Researcher: The target is the gamma-butyrobetaine hydroxylase-like N-terminal domain-containing protein from Planctomycetia.

Target sequence: MALSLDRIEGTTMTPSAINRHDDIKQLQVVWPDGLDVMVSYRQVRLECHCAHCVDEWTGKPLLDPDTVPLDVAIEKLELRGNYAIKISWTDGHDTGLYTWTRLAEITRNDDSSTI

Starting nanobody, numbered sequentially: QVQLVESGGGPVEAGGSLRLSCAASGRTSYILDMAWFRQAPGKEREFLSVLRWGDGSTSIADSVKGRFTMSRDPAKITVYLQMNGLKPEDTAVYYCAANHFKLSDNGQTIGRYYDWGQGTQVTVSS

Modelled complex:
Amino acid sequence: MALSLDRIEGTTMTPSAINRHDDIKQLQVVWPDGLDVMVSYRQVRLECHCAHCVDEWTGKPLLDPDTVPLDVAIEKLELRGNYAIKISWTDGHDTGLYTWTRLAEITRNDDSSTI
Amino acid sequence: QVQLVESGGGPVEAGGSLRLSCAASGRTSYILDMAWFRQAPGKEREFLSVLRWGDGSTSIADSVKGRFTMSRDPAKITVYLQMNGLKPEDTAVYYCAANHFKLSDNGQTIGRYYDWGQGTQVTVSS
């Protein structure tokens, strides 16, 4: 039920739900506007923007995609306050913090919803 | 979870004012927003106002716009509902609610959850 937050327009869109689907290695992100996206664990892992994965000065990728296993999975999912999730990956990478803005970039890409 | 305690209700004469308070405790770092609702006898629960916790911005229902305002004290993790120009039809139980994230016990799902206060009675006499 969208009781309260969804009545305030603007700023950062916040997920309604985030669900692990470990059997198919996909993360489901559900948004308040009805968008319901399944994205592979490997894609989410490759799109990590922590300082080990992306150069904070240039924005260039530091992560070599060939080092990420095809079958990479989530070892642990954690909430960080009201602003992000942290994912510990089975490849040993555990510095991945995904803000709601970052999840929107991954799951909504540059695709603007049409009315 | 988030515990919510409303206070400040009571009897008031028509045209009067009341200020309701709702103090939050517990897992307050996960709060997305806090809101006021009311429920009059024989009626469904009615949304009144919401405050986004991150920046304090508010929205208020048209039915009470101009008479009711919502505010907060972030140091006390408390929200307020200032009610002016009260009318007998404002008689209701007033509820505070908090919207927050919770990770399920098995670590598989994150969803939005709502905790509610016990309510505080406002009675407006003519």
């Amino acid at each position: 039920m969208a009781l309260s937050l969804d009545r305030i327009e603007g700023t950062t869109m916040t997920p309604s739900a985030i669900n692990r689907h470990d059997d198919i290695k996909q993360l489901q992100v559900v948004w308040p506007d009805g968008l319901d996206v399944m994205v592979s664990y490997r894609q989410v892992r490759l799109e990590c923007h922590c300082a080990h994965c992306v150069d904070e000065w240039t924005g260039k990728p530091l992560l070599d995609p060939d080092t990420v296993p095809l079958d990479v999975a989530i070892e642990k999912l954690e909430l960080r306050g009201n602003y992000a999730i942290k994912i510990s990956w089975t490849d040993g990478h555990d510095t991945g913090l995904y803000t709601w803005t970052r999840l929107a970039e991954i799951t909504r890409n540059d695709d603007s919803s049409t009315i | 979870q988030v515990q919510l305690v409303e206070s400040g209700g009571g009897p008031v004469e028509a045209g009067g004012s009341l200020r309701l308070s709702c103090a939050a405790s517990g897992r307050t770092s996960y709060i997305l927003d806090m809101a006021w609702f009311r429920q009059a006898p024989g009626k469904e629960r009615e949304f009144l106002s919401v405050l986004r916790w991150g920046d304090g911005s508010t929205s208020i229902a048209d039915s009470v716009k101009g008479r009711f305002t919502m505010s907060r004290d972030p140091a006390k993790i408390t929200v307020y509902l200032q009610m002016n120009g009260l009318k007998p039809e404002d008689t209701a139980v007033y509820y505070c609610a908090a919207n927050h994230f919770k990770l399920s016990d098995n670590g598989q799902t994150i969803g939005r959850y709502y905790d509610w206060g016990q309510g505080t009675q406002v009675t407006v006499s003519s």

Modeller: Every structure and every effect on binding described here comes from computation, not from measurement.

Researcher: What does T109R+R112H do in the nanobody's CDR3?

Modeller: It is predicted to diminish binding sharply. In the starting design, T109 rests against target N19, while R112 forms a salt bridge with target D6 and hydrogen bonds to the backbone of T14 and P15. Histidine is shorter and mostly uncharged, so it may not sustain those links. However, no reliable pose emerges, and either replacement could be responsible. The start remains the reference, the best design so far.

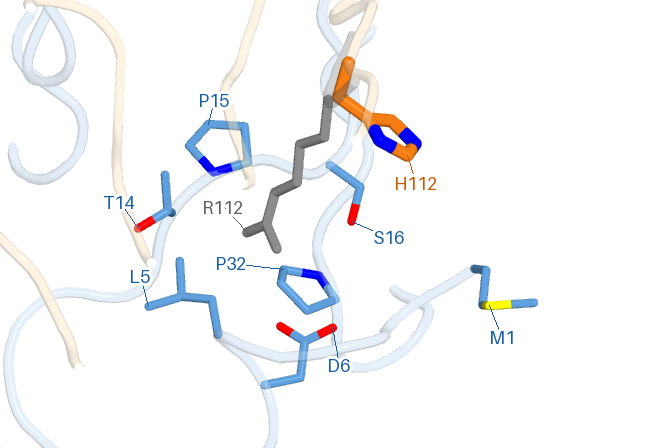
R112H overlaid on the reference pose near target D6, T14, P15 and S16, with the old side chain gray, the new one orange and target residues blue. In every panel, a dashed line is a polar contact in that particular model; the text follows the consensus of the predictions, so the two can differ.

Researcher: How about F101L, also in CDR3?

Modeller: That is computed to be favorable, and it becomes the reference. F101 lies against target T14, P15, L79 and W100; leucine keeps the hydrophobic partners L79 and W100. Elsewhere, binder R52 gains contact with target T11, and binder Q108 loses its hydrogen bond to target D22. A smaller, more flexible side chain may fit this patch more comfortably, though the contacts alone don't establish why.

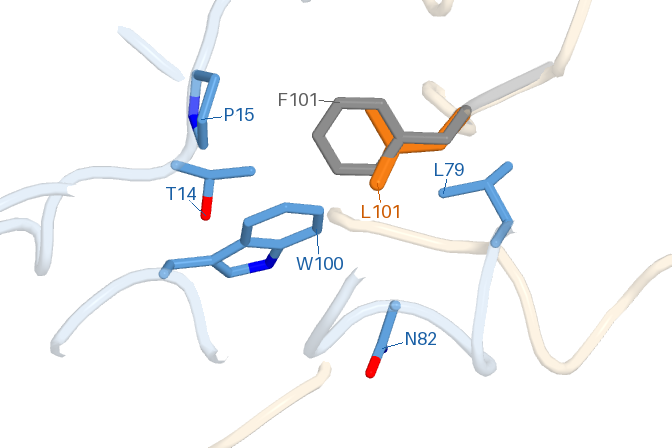
F101L with target T14, P15, L79, N82 and W100.

Researcher: With L101 in place, what about L103V?

Modeller: Predicted binding diminishes. This CDR3 leucine packs against target L77, whereas the shorter valine meets L79 instead. Contacts shift elsewhere too: the binder gains some with target L5 and loses some with M1. I infer that leucine's reach toward L77 matters, beyond simply being hydrophobic.

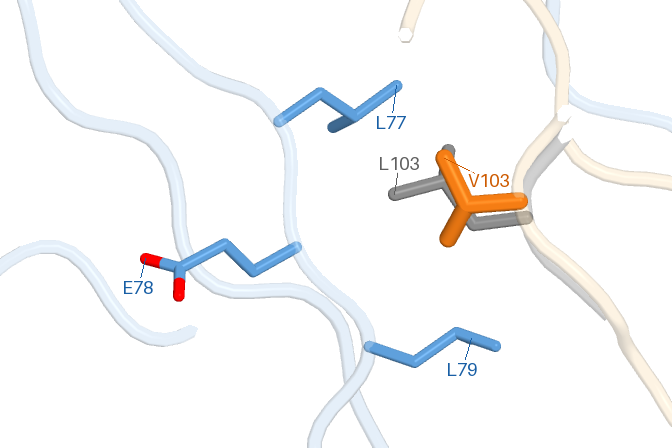
L103V beside target L77, E78 and L79.

Researcher: And G107S, further along that loop?

Modeller: It is computed to be unfavorable. Both glycine and serine make a backbone hydrogen bond to target R20, so the local contact doesn't explain the result. Farther away, binder R45 and F47 lose their packing on target M1 and R7, which may reflect a subtle change in how the nanobody sits.

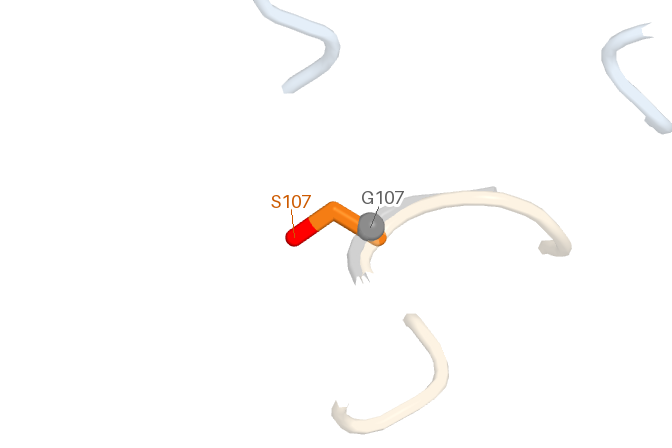
G107S, with no target residue near enough to be drawn.

Researcher: What happens with L51K in CDR2?

Modeller: Predicted binding is essentially unchanged, so the reference keeps leucine. L51 only grazes target I8, and lysine has no stable partner on the target. A few other contacts disappear, including binder V50's with I8, but position 51 itself seems to contribute little directly.

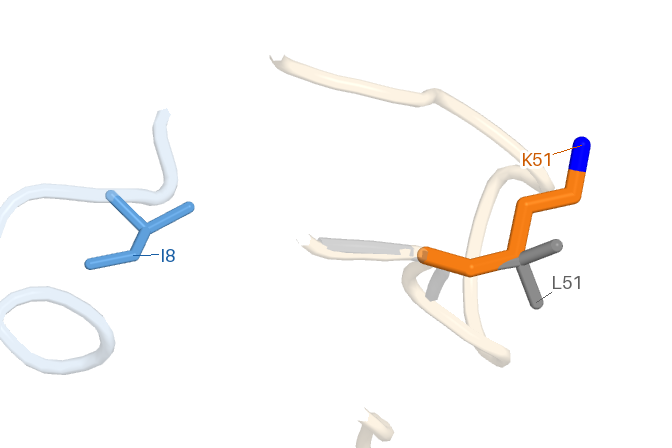
L51K near target I8.

Researcher: What about D33R+I110V, in CDR1 and CDR3?

Modeller: The pair is computed to be strongly unfavorable. D33 hydrogen bonds to target S4 and the backbone of L5; arginine instead forms salt bridges with target D6 and E9, and the pose shifts. Valine keeps I110's backbone pairing with target I18, but of the packing on I18, L77 and L79, only L79 remains. Either replacement could carry the cost, and new salt bridges evidently don't guarantee a better design.

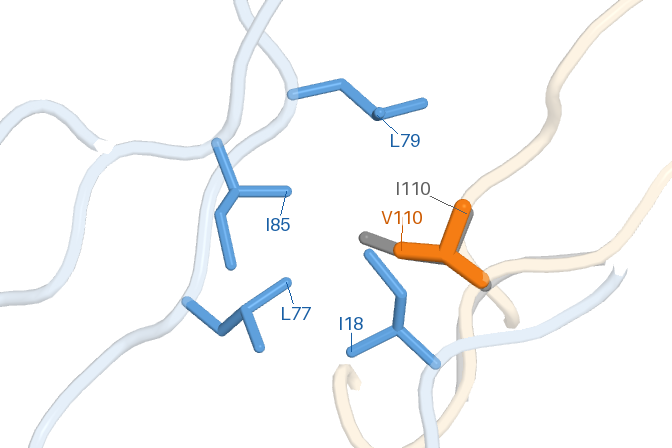
I110V among target I18, L77, L79 and I85.

Researcher: How does Y30L+R52P fare?

Modeller: It is predicted to diminish binding. Y30 in CDR1 covers target L79 and G81, while leucine merely brushes N82. R52 in CDR2 packs on target I8 and T11 and hydrogen bonds to T11; proline, short and unable to donate a hydrogen bond, holds no lasting contact. The pose moves, and binder S29 loses its backbone pairing with target N82. Both sites give something up, so I can't apportion the loss.

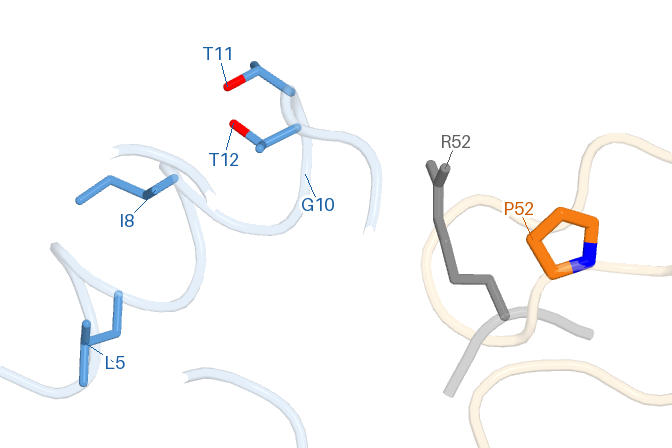
R52P with target L5, I8, G10, T11 and T12.

Researcher: And Y114K, near the end of CDR3?

Modeller: Predicted binding diminishes greatly. Y114 packs against target L3, and with lysine there is no dependable pose to inspect. Plausibly, the broad aromatic ring covers that leucine, or supports its own loop, in a way that a flexible, charged chain cannot.

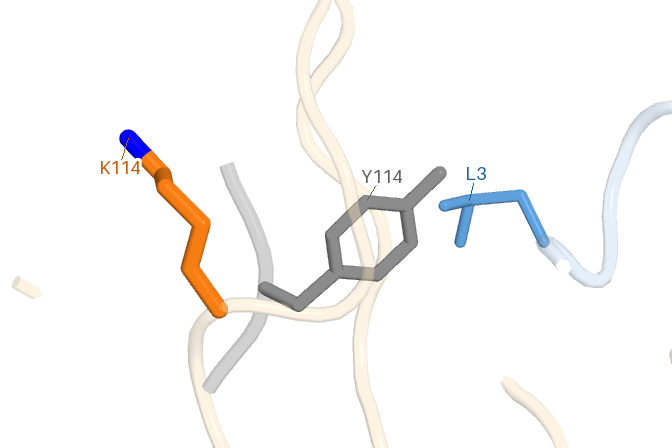
Y114K overlaid on the reference pose beside target L3.

Researcher: What does L103G do?

Modeller: It is computed to be highly unfavorable, and the complex cannot be modelled with confidence. Glycine removes the side chain that meets target L77 and may also loosen CDR3. Together with the milder loss from valine, this suggests that the less side chain remains here, the greater the cost.

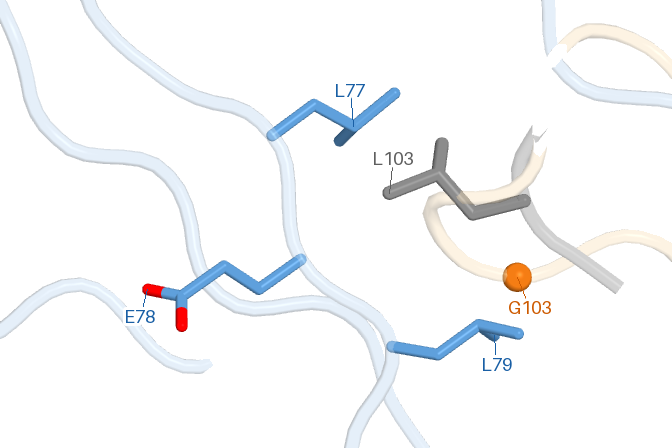
L103G overlaid on the reference pose near target L77, E78 and L79.

Researcher: What about I110F?

Modeller: That is predicted to diminish binding severely. I110 pairs its backbone with target I18 and nestles among I18, L77 and L79, all strand residues. Phenylalanine yields no trustworthy pose. My inference is that this hydrophobic site is selective for shape, and that a rigid ring is too bulky for it.

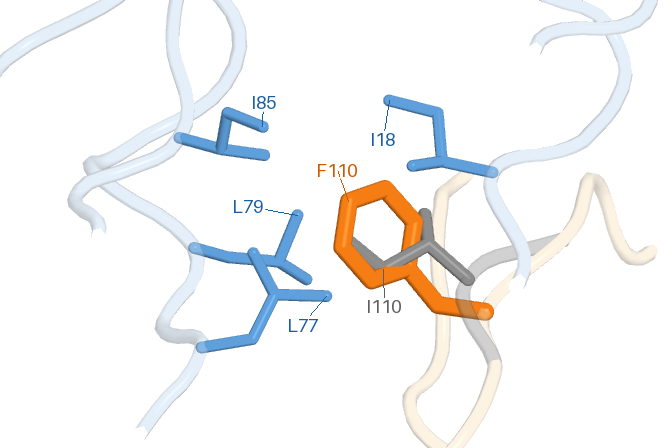
I110F with target I18, L77, L79 and I85.

Researcher: How does Y30Q+L32D in CDR1 compare with the reference?

Modeller: It is computed to be unfavorable. Y30's packing on target L79 and G81 gives way to a faint touch of glutamine on N82. L32 rests on target T14, whereas aspartate only skims T14 and N82. The backbone bonds from binder S29 to N82 and from binder R112 to T14 also go. This surface probably prefers nonpolar cover, although the two replacements aren't separated.

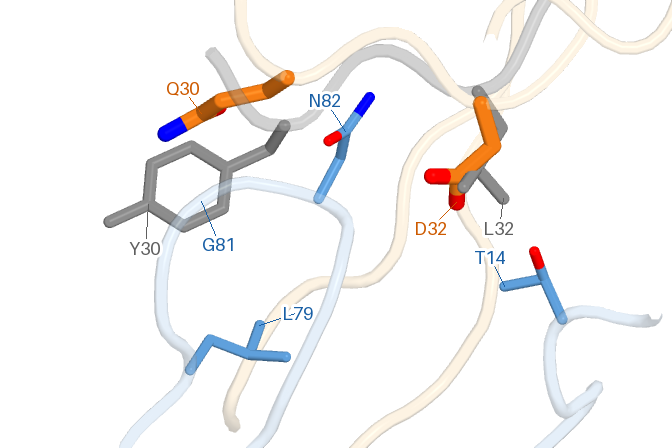
Y30Q+L32D with target T14, L79, G81 and N82.

Researcher: And Q108K in CDR3?

Modeller: Its computed effect is about neutral, so glutamine stays. Both residues pair with the backbone of target R20 and pack against that residue. Lysine adds a salt bridge to target D22 but also brings its positive charge close to R20. The attraction and repulsion may roughly cancel.

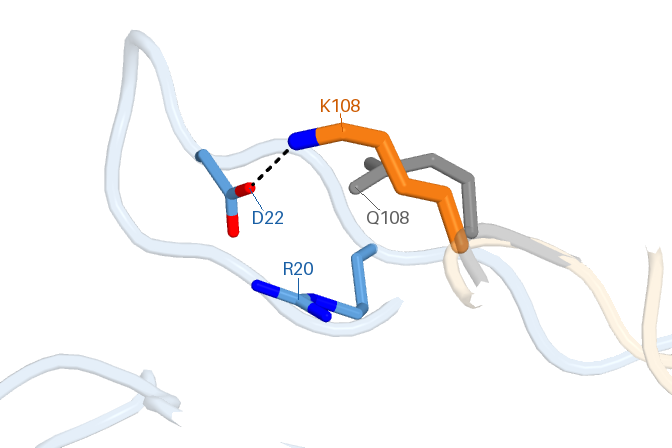
Q108K with target R20 and D22.

Researcher: What comes of R52T?

Modeller: This replacement is predicted to diminish binding. Arginine's packing on target I8 and T11, and its hydrogen bond to T11, are exchanged for a hydrogen bond to the backbone of target G10. Binder D33, R45 and F47 lose packing too. A long side chain that can both pack and donate hydrogen bonds seems to suit this spot, which also fits the design containing proline.

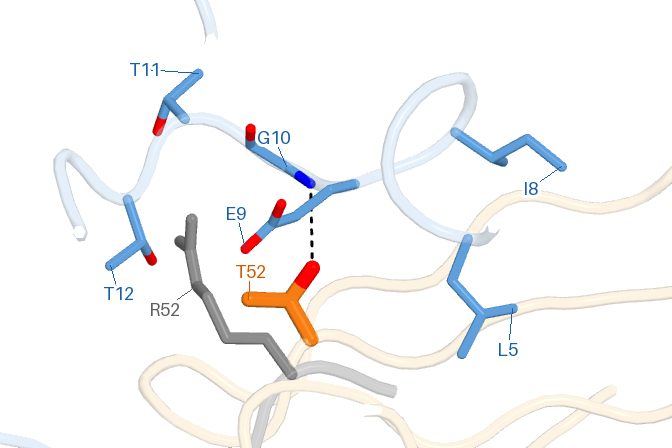
R52T with target I8, G10, T11 and their neighbors.

Researcher: What about S29N+L103W?

Modeller: Together they are computed to be very unfavorable, with no credible pose. In the reference, S29 in CDR1 pairs with target N82 through its backbone, and L103 meets target L77. Tryptophan may be too large for a position that also fares poorly with smaller residues, but asparagine could contribute as well.

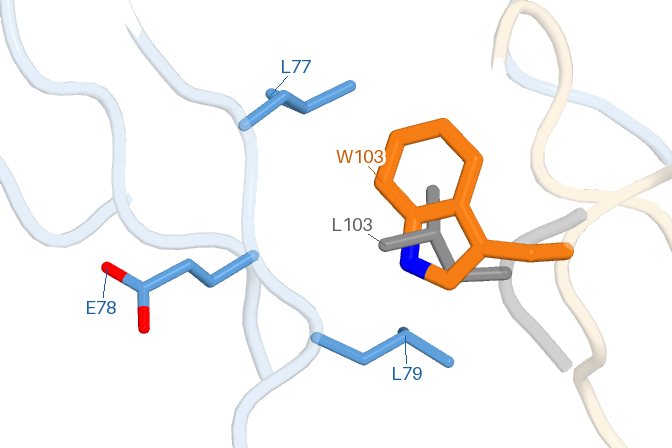
L103W beside target L77, E78 and L79.

Researcher: How does D33F+L51F turn out?

Modeller: It is predicted to boost binding, and the reference now carries both replacements along with L101. D33's polar links to target S4 and L5 are traded for phenylalanine packing on target I8. Binder F47 also gains contact with I8, R52 switches its hydrogen bond from target T11 to the I8 backbone, and L32 picks up target N82. F51 has no consistent target contact. A hydrophobic cluster around I8 is a plausible explanation, but F51 might help by shaping CDR2, and neither replacement appears alone.

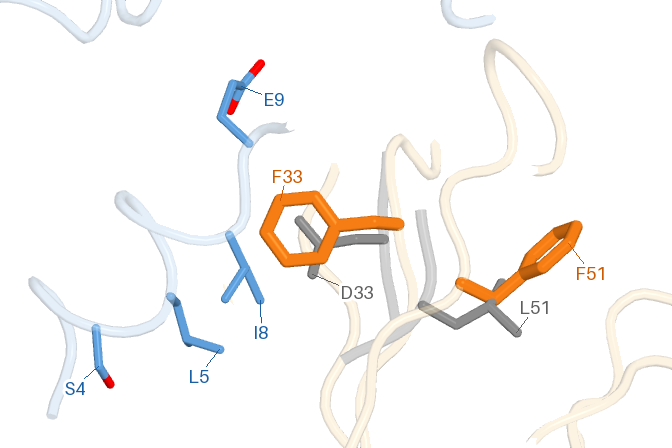
D33F+L51F with target S4, L5, I8 and E9.

Researcher: On that reference, what does L32Q do?

Modeller: It is computed to be unfavorable. Leucine packs on target T14 and N82; glutamine keeps T14 and hydrogen bonds to the N82 backbone. Meanwhile, binder L101 loses the contacts it has in this reference with those same two residues, and R52 returns from target I8 to T11. The new hydrogen bond apparently doesn't repay the disturbed nonpolar packing.

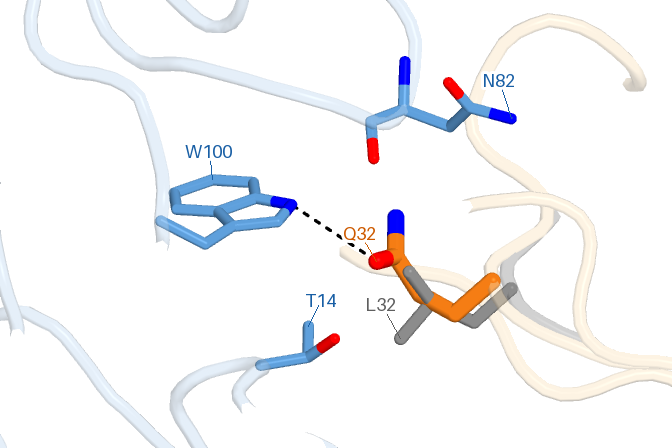
L32Q with target T14, N82 and W100.

Researcher: And S29L+L32Y?

Modeller: Predicted binding diminishes drastically, and the pose becomes too uncertain to read. The replacements fall on S29, with its backbone link to target N82, and L32, with its packing on T14 and N82. Tyrosine could crowd the space near binder L101, but an effect of leucine at 29 cannot be excluded.

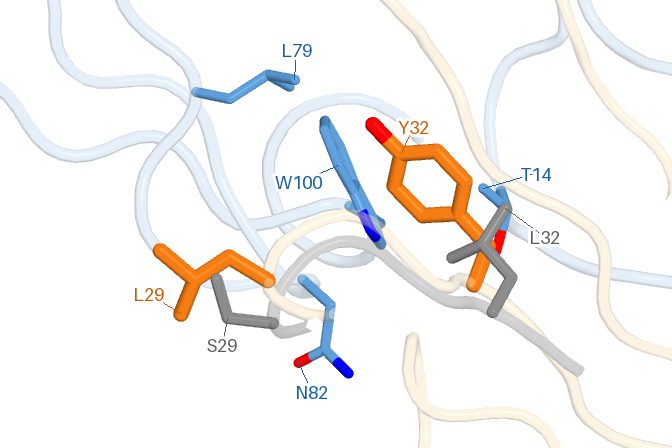
S29L+L32Y with target T14, L79, N82 and W100.

Researcher: What about S29Q+G107D?

Modeller: Computed binding stays about level, and the reference stands. Q29 preserves the backbone pairing with target N82. D107 keeps the backbone hydrogen bond to target R20, and adds a salt bridge to R20 and a hydrogen bond to the L77 backbone. These additions might offset a cost of replacing glycine, as serine's result suggests, though Q29's share is unknown.

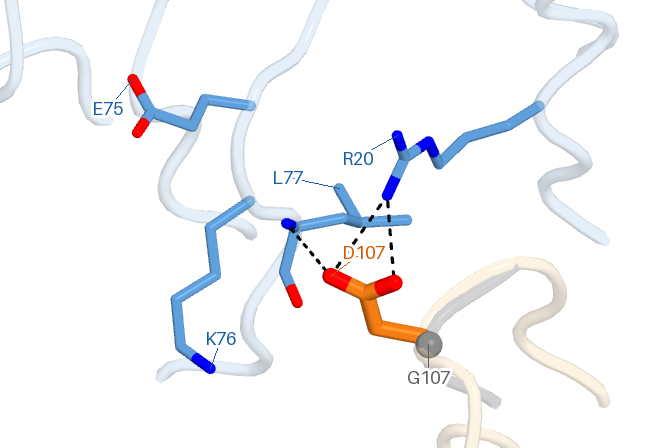
G107D with target R20, E75, K76 and L77.

Researcher: Which design is best overall?

Modeller: The one carrying D33F+L51F+F101L. It is predicted to boost binding greatly over the start, and its interface is modelled with confidence.

Final sequence: QVQLVESGGGPVEAGGSLRLSCAASGRTSYILFMAWFRQAPGKEREFLSVFRWGDGSTSIADSVKGRFTMSRDPAKITVYLQMNGLKPEDTAVYYCAANHLKLSDNGQTIGRYYDWGQGTQVTVSS

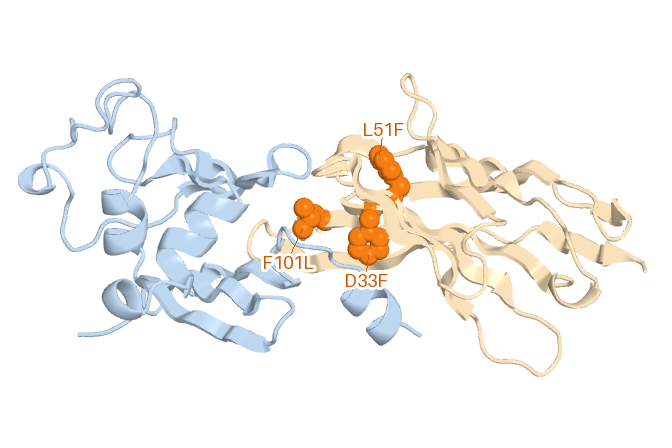
The whole final complex, with the target pale blue, the binder pale orange and side chains that differ from the start as orange spheres.

Researcher: So what does this target want from a binder?

Modeller: The predictions favor a CDR3 that pairs its backbone with target I18 and R20 and supplies well-fitted aliphatic side chains: L101 against target L79 and W100, L103 against L77, and I110 among I18, L77 and L79. They also favor keeping binder Y114, along with R112, which reaches target E9 and the T14 backbone in the final design, though R112 is only varied within a pair.

In CDR1, the preference is for backbone bonds to target N82, with Y30 over L79 and G81 and nonpolar L32 on T14 and N82. Around target I8, the best design places F33, F47 and V50, with the long R52 bonding to the backbone; F33's support comes only in combination with F51.

The predictions argue against shrinking binder 103 or 52, putting an aromatic ring at 110, placing a polar residue at 32 or lysine at 114, and using serine at 107. Added salt bridges bring no net predicted gain in these designs, so the fit of the hydrophobic side chains deserves attention first.